# Fitting a helical minibinder to a Stenotrophomonas heat-shock protein

A binder for this site on a heat-shock protein from Stenotrophomonas must cover three kinds of surface at once: strands offering backbone groups and nonpolar side chains, a short charged helix beside a tryptophan, and the N-terminal loop. The chemical problem is to shield the greasy parts from water without stranding polar groups. All structures and binding outcomes here come from a structure prediction model, not from measurement.

Target sequence: MSRYFSPLRVGGQLVDLSHLEPFTIIIQSEKVGKPLRTAITFTNHCFSASHGDLPHPPGDEAIWDGGKMRTFCATRYRLSHALPQVIRSLPERKVILAAHGSTWVHTLTIENPDGPYHLFLTVKRSPKEKRAWQDVDVIVESAYPETRNAPSTTGSRRPFVLVCGDAYLSNPQKPKKKRKR

Starting binder, 93 residues: MSEIEKLYNAFIMLDNMLENPKRYAKSDIEGKFEEITLEKLEEVFKDQPKEEAIEQLEALLKRLEKRSKKGSYPALDKLIKNVKKLLKKYKKK

In silico complex, binder last:
């Protein structure tokens, strides 16, 4: 059976990742004047962490982000089971445009009993080659609970529906510095 | 999950297979091409404005033909023919 993420070997067990299969949501966009076929994909950052000071455990399957190895993260994996439902709720939510490393992403923080869960999204018009079946690409670039890496907030909150509409029209919101008012 | 959402998801997975062919068995890629029938293509485009449907189908056709130059899949050839058939239908109006 072919999957977007193959089952991952972790400590001698196969970890199922089928909850992170891509899916489509339909965003009703008054700004664009039509429903937007919005493709949702996840990255392996949703269940892995940077391979930093910790060695990759023997018996764990390597997780690759391009040429960079990552280590399976049990905490991120457990929390990632909430991602499909959170993402399907986006049409009713607002997101914040924030800097994240060298890029700009839209962020959403979910408050859990155990602390925050930060989602980092890119929202772009689908490239011409994909427009037969989708209008907007939403990539969940990462999702994690860590407060030390909480997103920088430099923009205003916007309805996710408007973010998708702006992306489709190739007029995405640009980051703005806060001003005294 | 609605049937139209399943069709969109099949396209998303096909796209992933085309971008990462070494990750998948050739039979799985063939099977995914076979899932995209003429009837399913018609369903995807039934509510799209005619001019948008033509543009989308032309872009899809160009992509599939470019992929066909890299290797041969019998099911890809059939998908290309079905895309051409639907384009002809839209352009006759």
């Amino acid at each position: 059976m072919s999957r977007y993420f193959s089952p991952l070997r972790v400590g001698g067990q196969l970890v199922d990742l089928s909850h992170l299969e891509p899916f489509t949501i339909i965003i009703q966009s008054e700004k664009v004047g039509k429903p937007l076929r919005t493709a949702i994909t996840f990255t392996n950052h949703c269940f892995s962490a940077s391979h930093g000071d910790l060695p990759h455990p023997p018996g764990d399957e390597a997780i690759w982000d391009g040429g960079k190895m990552r280590t399976f993260c049990a905490t991120r994996y457990r929390l990632s089971h909430a991602l499909p439902q959170v993402i399907r709720s986006l049409p009713e939510r607002k997101v914040i445009l924030a800097a994240h490393g060298s890029t700009w992403v839209h962020t959403l923080t979910i408050e859990n009993p155990d602390g925050p869960y930060h989602l980092f999204l890119t929202v772009k018009r689908s490239p011409k080659e994909k427009r037969a079946w989708q209008d907007v690409d939403v990539i969940v670039e990462s999702a994690y609970p860590e407060t030390r890496n909480a997103p920088s907030t430099t923009g205003s909150r916007r309805p996710f529906v408007l973010v998708c509409g702006d992306a489709y029209l190739s007029n995405p919101q640009k980051p703005k510095k806060k001003r005294k008012r | 999950m609605s049937e139209i959402e399943k069709l969109y998801n099949a396209f998303i997975m096909l796209d992933n297979m085309l971008e990462n062919p070494k990750r998948y068995a050739k039979s799985d890629i063939e099977g995914k091409f076979e899932e995209i029938t003429l009837e399913k293509l018609e369903e995807v485009f039934k509510d799209q404005p005619k001019e948008e449907a033509i543009e989308q189908l032309e872009a899809l056709l160009k992509r599939l033909e470019k992929r066909s130059k890299k290797g041969s899949y019998p099911a890809l050839d059939k998908l290309i023919k079905n895309v051409k058939k639907l384009l002809k239908k839209y352009k006759k109006k």

Binder helix 1 lies across the target's strands and reaches target Trp133, while helices 3 and 4 approach target Ala132. Each variant is compared with the template, the best design so far. All substitutions are in the binder, and because they come in groups, their individual effects can only be inferred.

## Variant 1

With p.Asn9Gln, p.Ile12His and p.Met17His, the design is more likely to bind, by the model. In helix 1, His12 keeps isoleucine's packing on target Pro22 and Ala39 and adds Phe23, so its flat ring may fit the site better. Gln9 retains a hydrogen bond to the backbone of target Thr24 but loses a second bond to that residue. Position 17 still only grazes target Ser2. All three substitutions enter the template.

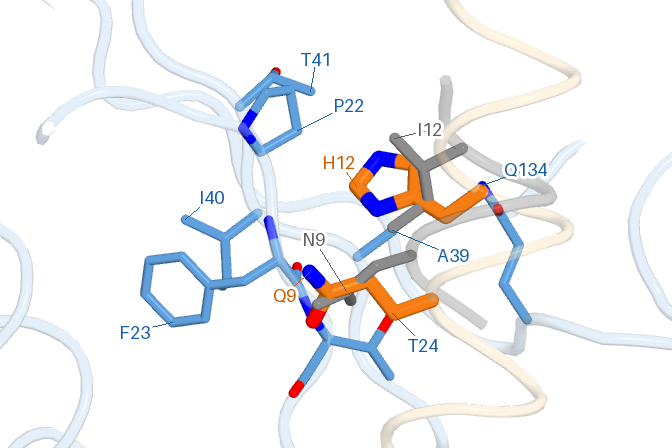
Substitutions p.Ile12His and p.Asn9Gln, with old side chains gray, new ones orange, and target residues including Pro22, Phe23, Thr24 and Ala39 blue. Throughout, dashed lines are the polar contacts of just the one model drawn; the description keeps to bonds found in a majority of the models.

## Variant 2

Combining p.Tyr8Met, p.Phe11Tyr and p.Arg23His lowers the predicted likelihood of binding. The pose shifts. Binder Met8 keeps target Trp133 but loses Arg37, and the shorter His23 gives up arginine's hydrogen bond to the backbone of target Tyr4. Binder Tyr11 adds target Glu129 and Lys130, apparently too little compensation. The template stands.

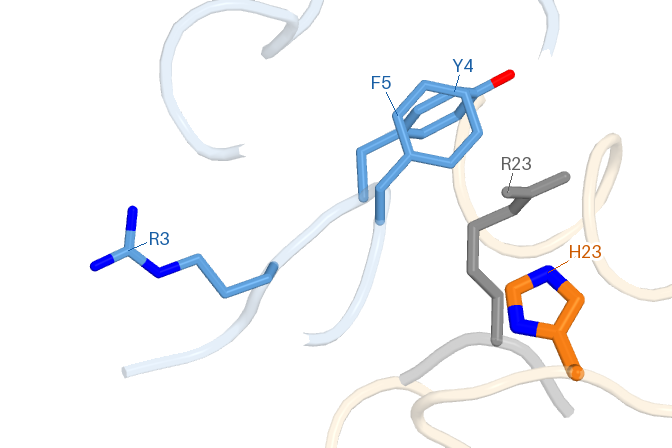
The p.Arg23His site beside target Arg3, Tyr4 and Phe5.

## Variant 3

The model finds p.Glu5Gln, p.Phe11Trp and p.Arg23Trp together far less likely to bind. It cannot place this variant reliably, so only the old contacts offer clues. In the template, Glu5 hydrogen-bonds to the backbone of target Ile26, Phe11 rests on target Trp133, and Arg23 bonds to target Tyr4. Removing two charges and adding two bulky rings could disturb all three sites.

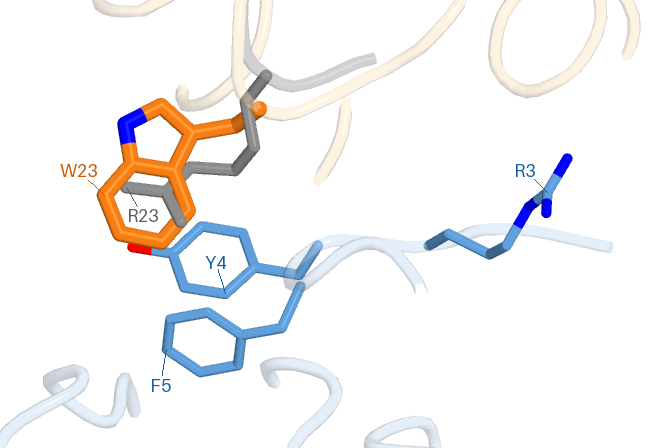
Substitution p.Arg23Trp, laid onto the template's pose, near target Arg3, Tyr4 and Phe5.

## Variant 4

A variant carrying p.His12Leu, p.Arg23Leu and p.Gln56Glu is much less likely to bind, by the model. Both leucines keep their predecessors' packing partners, but Leu23 has no polar side chain and the bond to target Tyr4 disappears. In helix 4, Glu56 touches target Arg131 and Ala132 without forming a salt bridge. Lost polar chemistry may contribute, though the contacts hardly explain so large a drop.

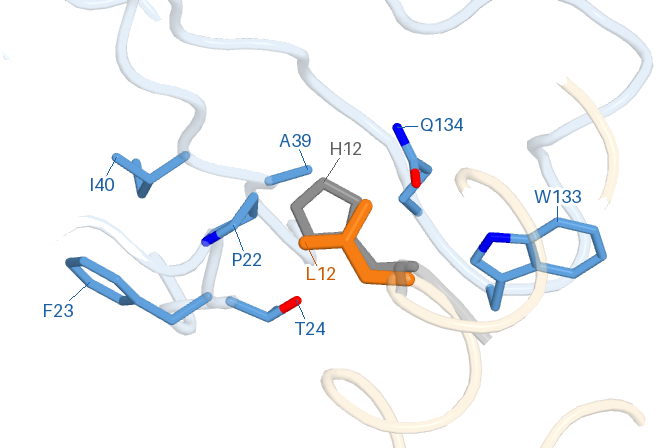
Substitution p.His12Leu among target Pro22, Phe23 and Ala39.

## Variant 5

Pairing p.Met1Gln with p.Tyr24Phe makes binding far less likely in the prediction. Binder residue 1 loses only a glancing contact with target Arg88. Loop residue Phe24, lacking tyrosine's hydroxyl, stays on target Arg3 but leaves Tyr4. These small changes do not account for the size of the loss.

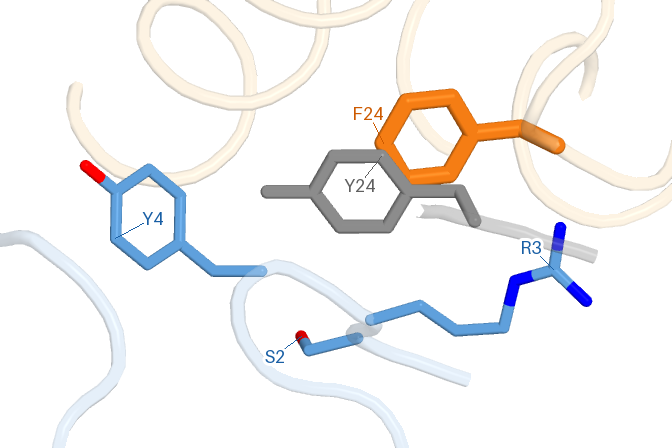
The p.Tyr24Phe site with target Ser2, Arg3 and Tyr4.

## Variant 6

With p.Tyr24Leu, p.Gln48Arg and p.Glu55Tyr, the modelled chance of binding falls sharply. No dependable pose emerges. Leucine removes the ring that lay on target Arg3 and Tyr4. Binder Gln48 had bonded to the backbone of target Arg131, and arginine there might be repelled by this basic stretch. Binder Glu55 had only brushed target Lys128.

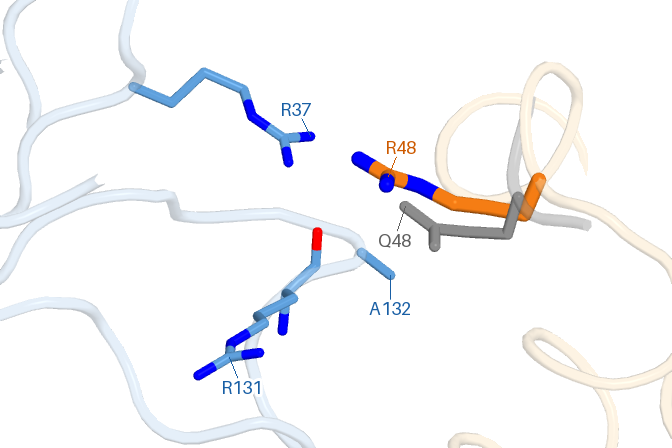
Substitution p.Gln48Arg, overlaid on the template's pose, with target Arg37, Arg131 and Ala132.

## Variant 7

Substitutions p.Glu5Lys and p.Tyr8Arg leave the design far less likely to bind, by the model. The binder shifts, and Lys5 loses glutamate's hold on target Ile26. Binder Tyr8 had packed on target Arg37 and Trp133, whereas Arg8 puts a positive charge close to Arg37. Repulsion and the lost backbone bond are both plausible causes.

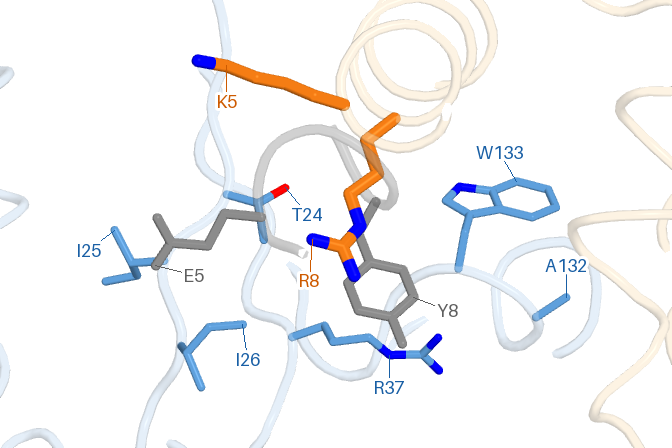
Substitutions p.Tyr8Arg and p.Glu5Lys near target Ile26, Arg37 and Trp133.

## Variant 8

The pair p.Asn20Tyr and p.Ala59Gly is predicted to be less likely to bind. The original residues only skim target Tyr4 and Glu129, respectively, and neither replacement makes a lasting contact. Glycine may loosen helix 4, but the interface itself offers little explanation.

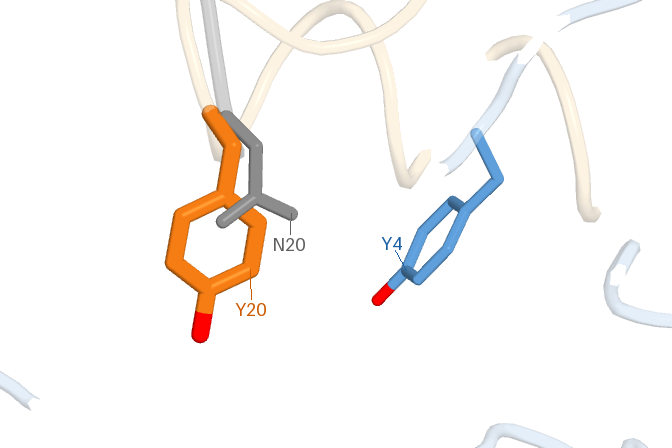
The p.Asn20Tyr site and target Tyr4.

## Variant 9

Binding becomes much less likely, by the model, with p.Glu5Arg, p.Asp28Glu and p.Gln48Phe. The binder's placement is uncertain. The charge reversal removes the glutamate that bonded to target Ile26, and Phe48 cannot supply glutamine's side-chain hydrogen bond near target Arg131. Binder Asp28, in helix 2, had been marginal, so lengthening it seems the milder change.

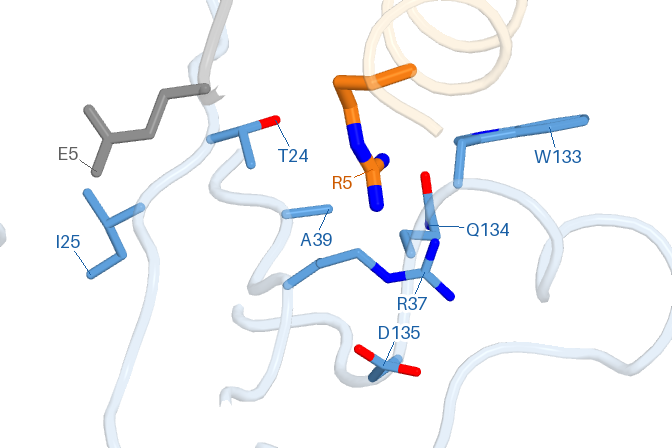
Substitution p.Glu5Arg, laid onto the template's pose, with target Thr24, Ile25 and Arg37.

## Variant 10

For p.Phe11Val, p.His12Met and p.His17Tyr, the model gives a far lower likelihood of binding. Binder Val11 still meets target Trp133, but offers less surface than a ring and suits a helix less well. Met12 keeps target Pro22 and Phe23 while losing Ala39, and Tyr17 has no stable partner. Poorer packing along helix 1 is a reasonable inference.

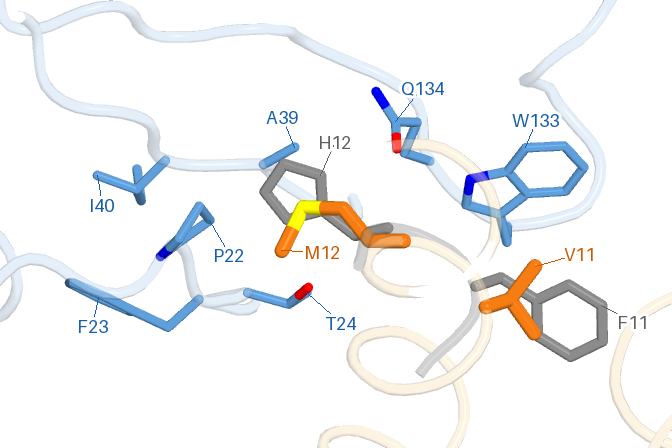
Substitutions p.His12Met and p.Phe11Val with target Pro22, Phe23, Ala39 and Trp133.

## Variant 11

Introducing p.Phe11Arg and p.Asn16Glu makes the design far less likely to bind, by the model. No reliable complex is obtained. Both substitutions put a charge where a neutral side chain met an aromatic ring: binder Phe11 against target Trp133, and binder Asn16 against target Tyr4. Shielding those charges from water may be costly.

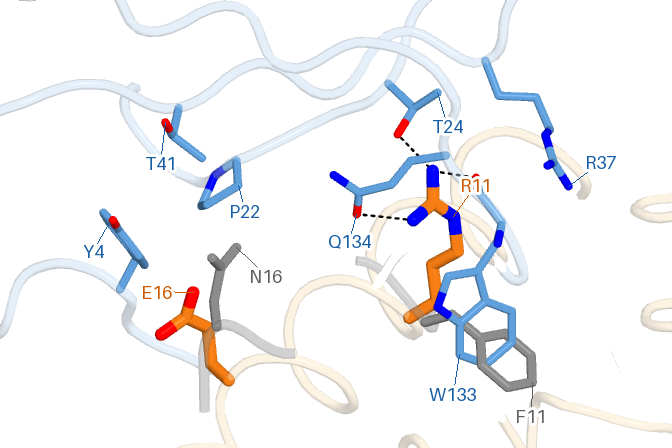
Substitutions p.Phe11Arg and p.Asn16Glu with target residues including Tyr4 and Trp133.

## Variant 12

The predicted prospect of binding drops steeply with p.Gln9Trp, p.Met13Arg and p.Tyr24Asp. The model settles on no trustworthy arrangement. Tryptophan may be too bulky where binder Gln9 bonded to the backbone of target Thr24. The other two substitutions place charges where Met13 covered target Pro22 and Tyr24 covered target Arg3 and Tyr4.

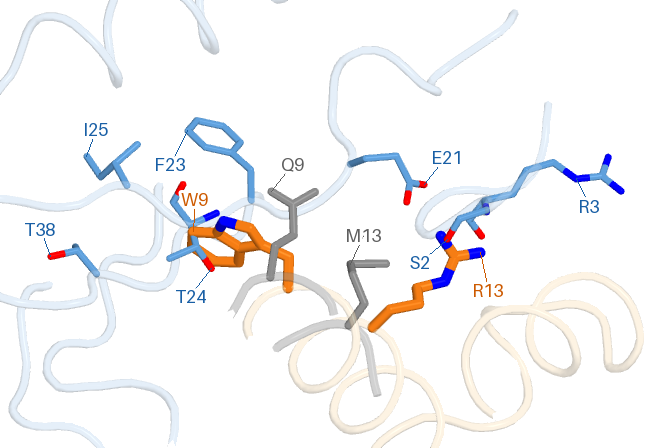
Substitutions p.Gln9Trp and p.Met13Arg, overlaid on the template's pose, near target Glu21, Phe23 and Thr24.

## Variant 13

Together, p.Ile4Glu, p.Gln9Asn and p.Tyr24Phe make binding more likely, by the model. The restored, shorter Asn9 bonds to the backbones of target Pro22 and Thr24 and makes a further bond to Thr24. Binder Glu5 now also packs on target Thr24 and Ile25, and binder Met1 reaches target Phe23. A closer fit to the strand may outweigh the loss of binder Arg23's backbone bond.

Position 4 makes no persistent contact in either form. Binder Phe24 touches both target Arg3 and Tyr4, so the substitution shared with variant 5 is tolerated in this setting. This variant becomes the template.

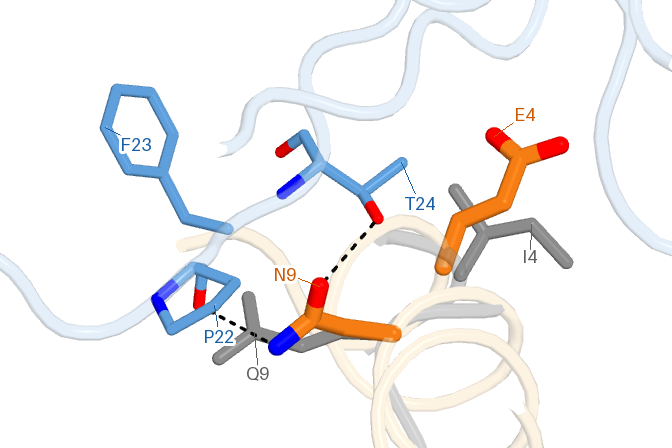
Substitutions p.Gln9Asn and p.Ile4Glu with target Pro22, Phe23 and Thr24.

## Variant 14

The model rates a variant with p.Gln48Val and p.Gln56Ile more likely to bind. Binder Ile56 trades a hydrogen bond to the backbone of target Lys128 for packing on Arg131, Ala132 and Trp133, while loop residue Val48 stays on Ala132. Compact hydrocarbon side chains plausibly suit this patch.

Nearby, binder Asp15 gains a hydrogen bond to target Trp133, and binder Glu19 takes over its salt bridge to target Lys130. The bridge from binder Asp28 to target Arg3 is lost. Both substitutions join the template.

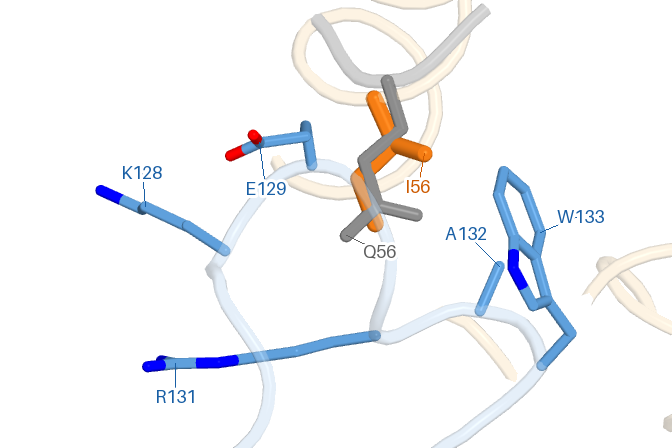
Substitution p.Gln56Ile beside target Lys128, Arg131, Ala132 and Trp133.

## Variant 15

With p.Glu5Leu and p.Phe45Gln, binding is far less likely, by the model. The pose is unresolved. Leucine cannot reproduce glutamate's side-chain bond to the backbone of target Ile26, and glutamine removes the helix 3 ring that covered target Ala132 and Trp133. Either loss could matter.

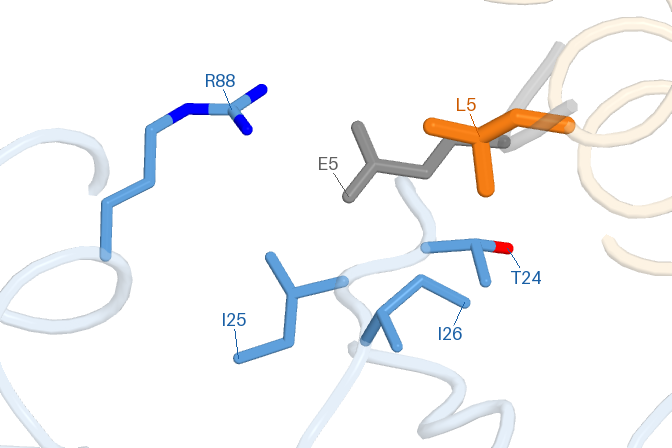
Substitution p.Glu5Leu with target Thr24, Ile25, Ile26 and Arg88.

## Variant 16

Substitutions p.Glu5Ile and p.Arg23Met greatly reduce the computed likelihood of binding. Binder Ile5 merely grazes target Thr24, where glutamate had spanned Thr24 to Ile26, and binder Met1 also leaves the strand. Met23 packs on target Phe5 instead of Tyr4. The start of helix 1 appears to lose its anchor.

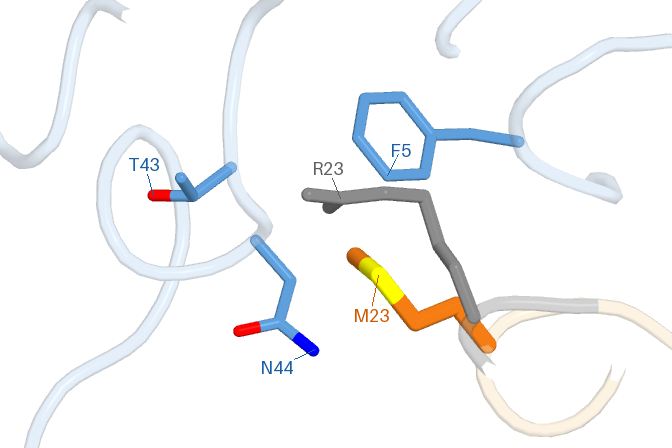
Substitution p.Arg23Met, with the old binder laid onto the new pose, near target Phe5, Thr43 and Asn44.

## Variant 17

A design bearing p.His12Tyr, p.Asp28Ser and p.Leu61Ile is much less likely to bind, by the model. It has no well-defined pose. In the template, His12 packs on target Pro22 and Ala39 and hydrogen-bonds to Thr41 and the Ile40 backbone, a geometry that the longer tyrosine probably cannot match. Binder Asp28 had touched target Ser2, while Leu61 had no regular target partner.

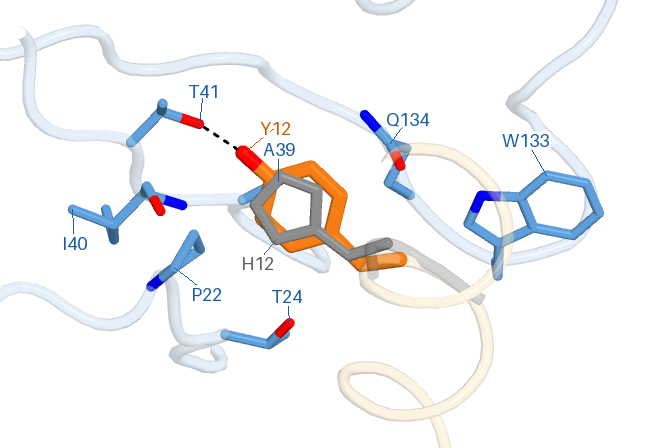
Substitution p.His12Tyr among target Pro22, Ala39, Ile40 and Thr41.

## Variant 18

The combination p.Val44Ala, p.Ala59Glu and p.Leu60Trp leaves binding far less likely in the model. Shrinking residue 44 in helix 3 removes its packing on target Trp133. Binder Trp60 still meets that ring but may crowd it, and Glu59 finds no lasting partner. Binder His12 also swaps its bond to target Thr41 for one to Gln134, suggesting that the disturbance spreads.

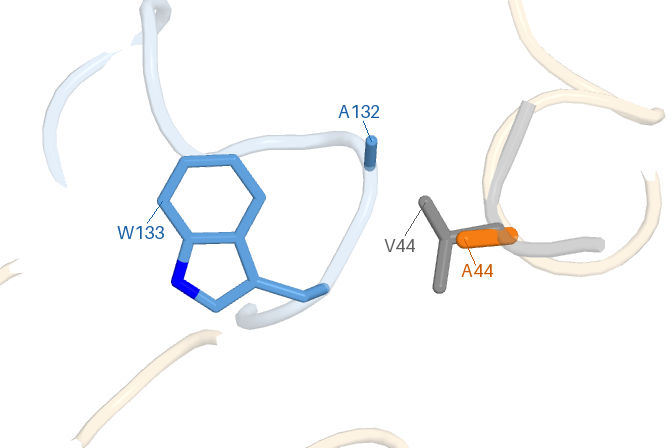
The p.Val44Ala site beside target Ala132 and Trp133.

## What the predictions favor

Variant 14 is the best design overall. It is far more likely to bind than the starting design, by the model, and its interface is predicted with confidence. It retains p.Ile4Glu, p.Ile12His, p.Met17His, p.Tyr24Phe, p.Gln48Val and p.Gln56Ile.

Final sequence: MSEEEKLYNAFHMLDNHLENPKRFAKSDIEGKFEEITLEKLEEVFKDVPKEEAIEILEALLKRLEKRSKKGSYPALDKLIKNVKKLLKKYKKK

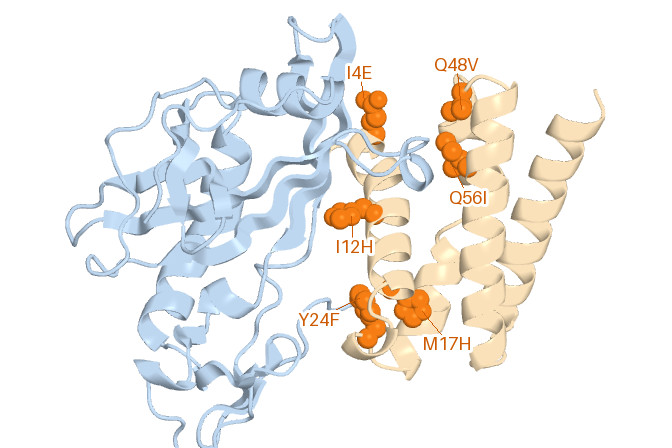
The final complex, with the target pale blue, the binder pale orange, and side chains that differ from the start as orange spheres.

Along the target's strands, the predictions favor precisely sized hydrogen-bonding side chains: binder Glu5 at the Ile26 backbone, Asn9 at Pro22 and Thr24, and His12 at Ile40 and Thr41. Every variant replacing Glu5 or His12 fares far worse, although none changes either alone.

Around target Ala132 and Trp133, they favor an aromatic and aliphatic shell of binder Tyr8, Phe11, Val44, Phe45, Val48, Ile56 and Leu60, with the acidic Asp15 and Glu19 near target Lys130. At the target's N-terminal loop, they favor Asn16, Arg23 and an aromatic ring at binder position 24.

The changes to avoid, on this computed evidence, are positive charge near target Arg37 or Arg131, hydrocarbon in place of the strand's hydrogen-bonding partners, and shrinking, enlarging or charging the ring and aliphatic side chains already packed around target Trp133.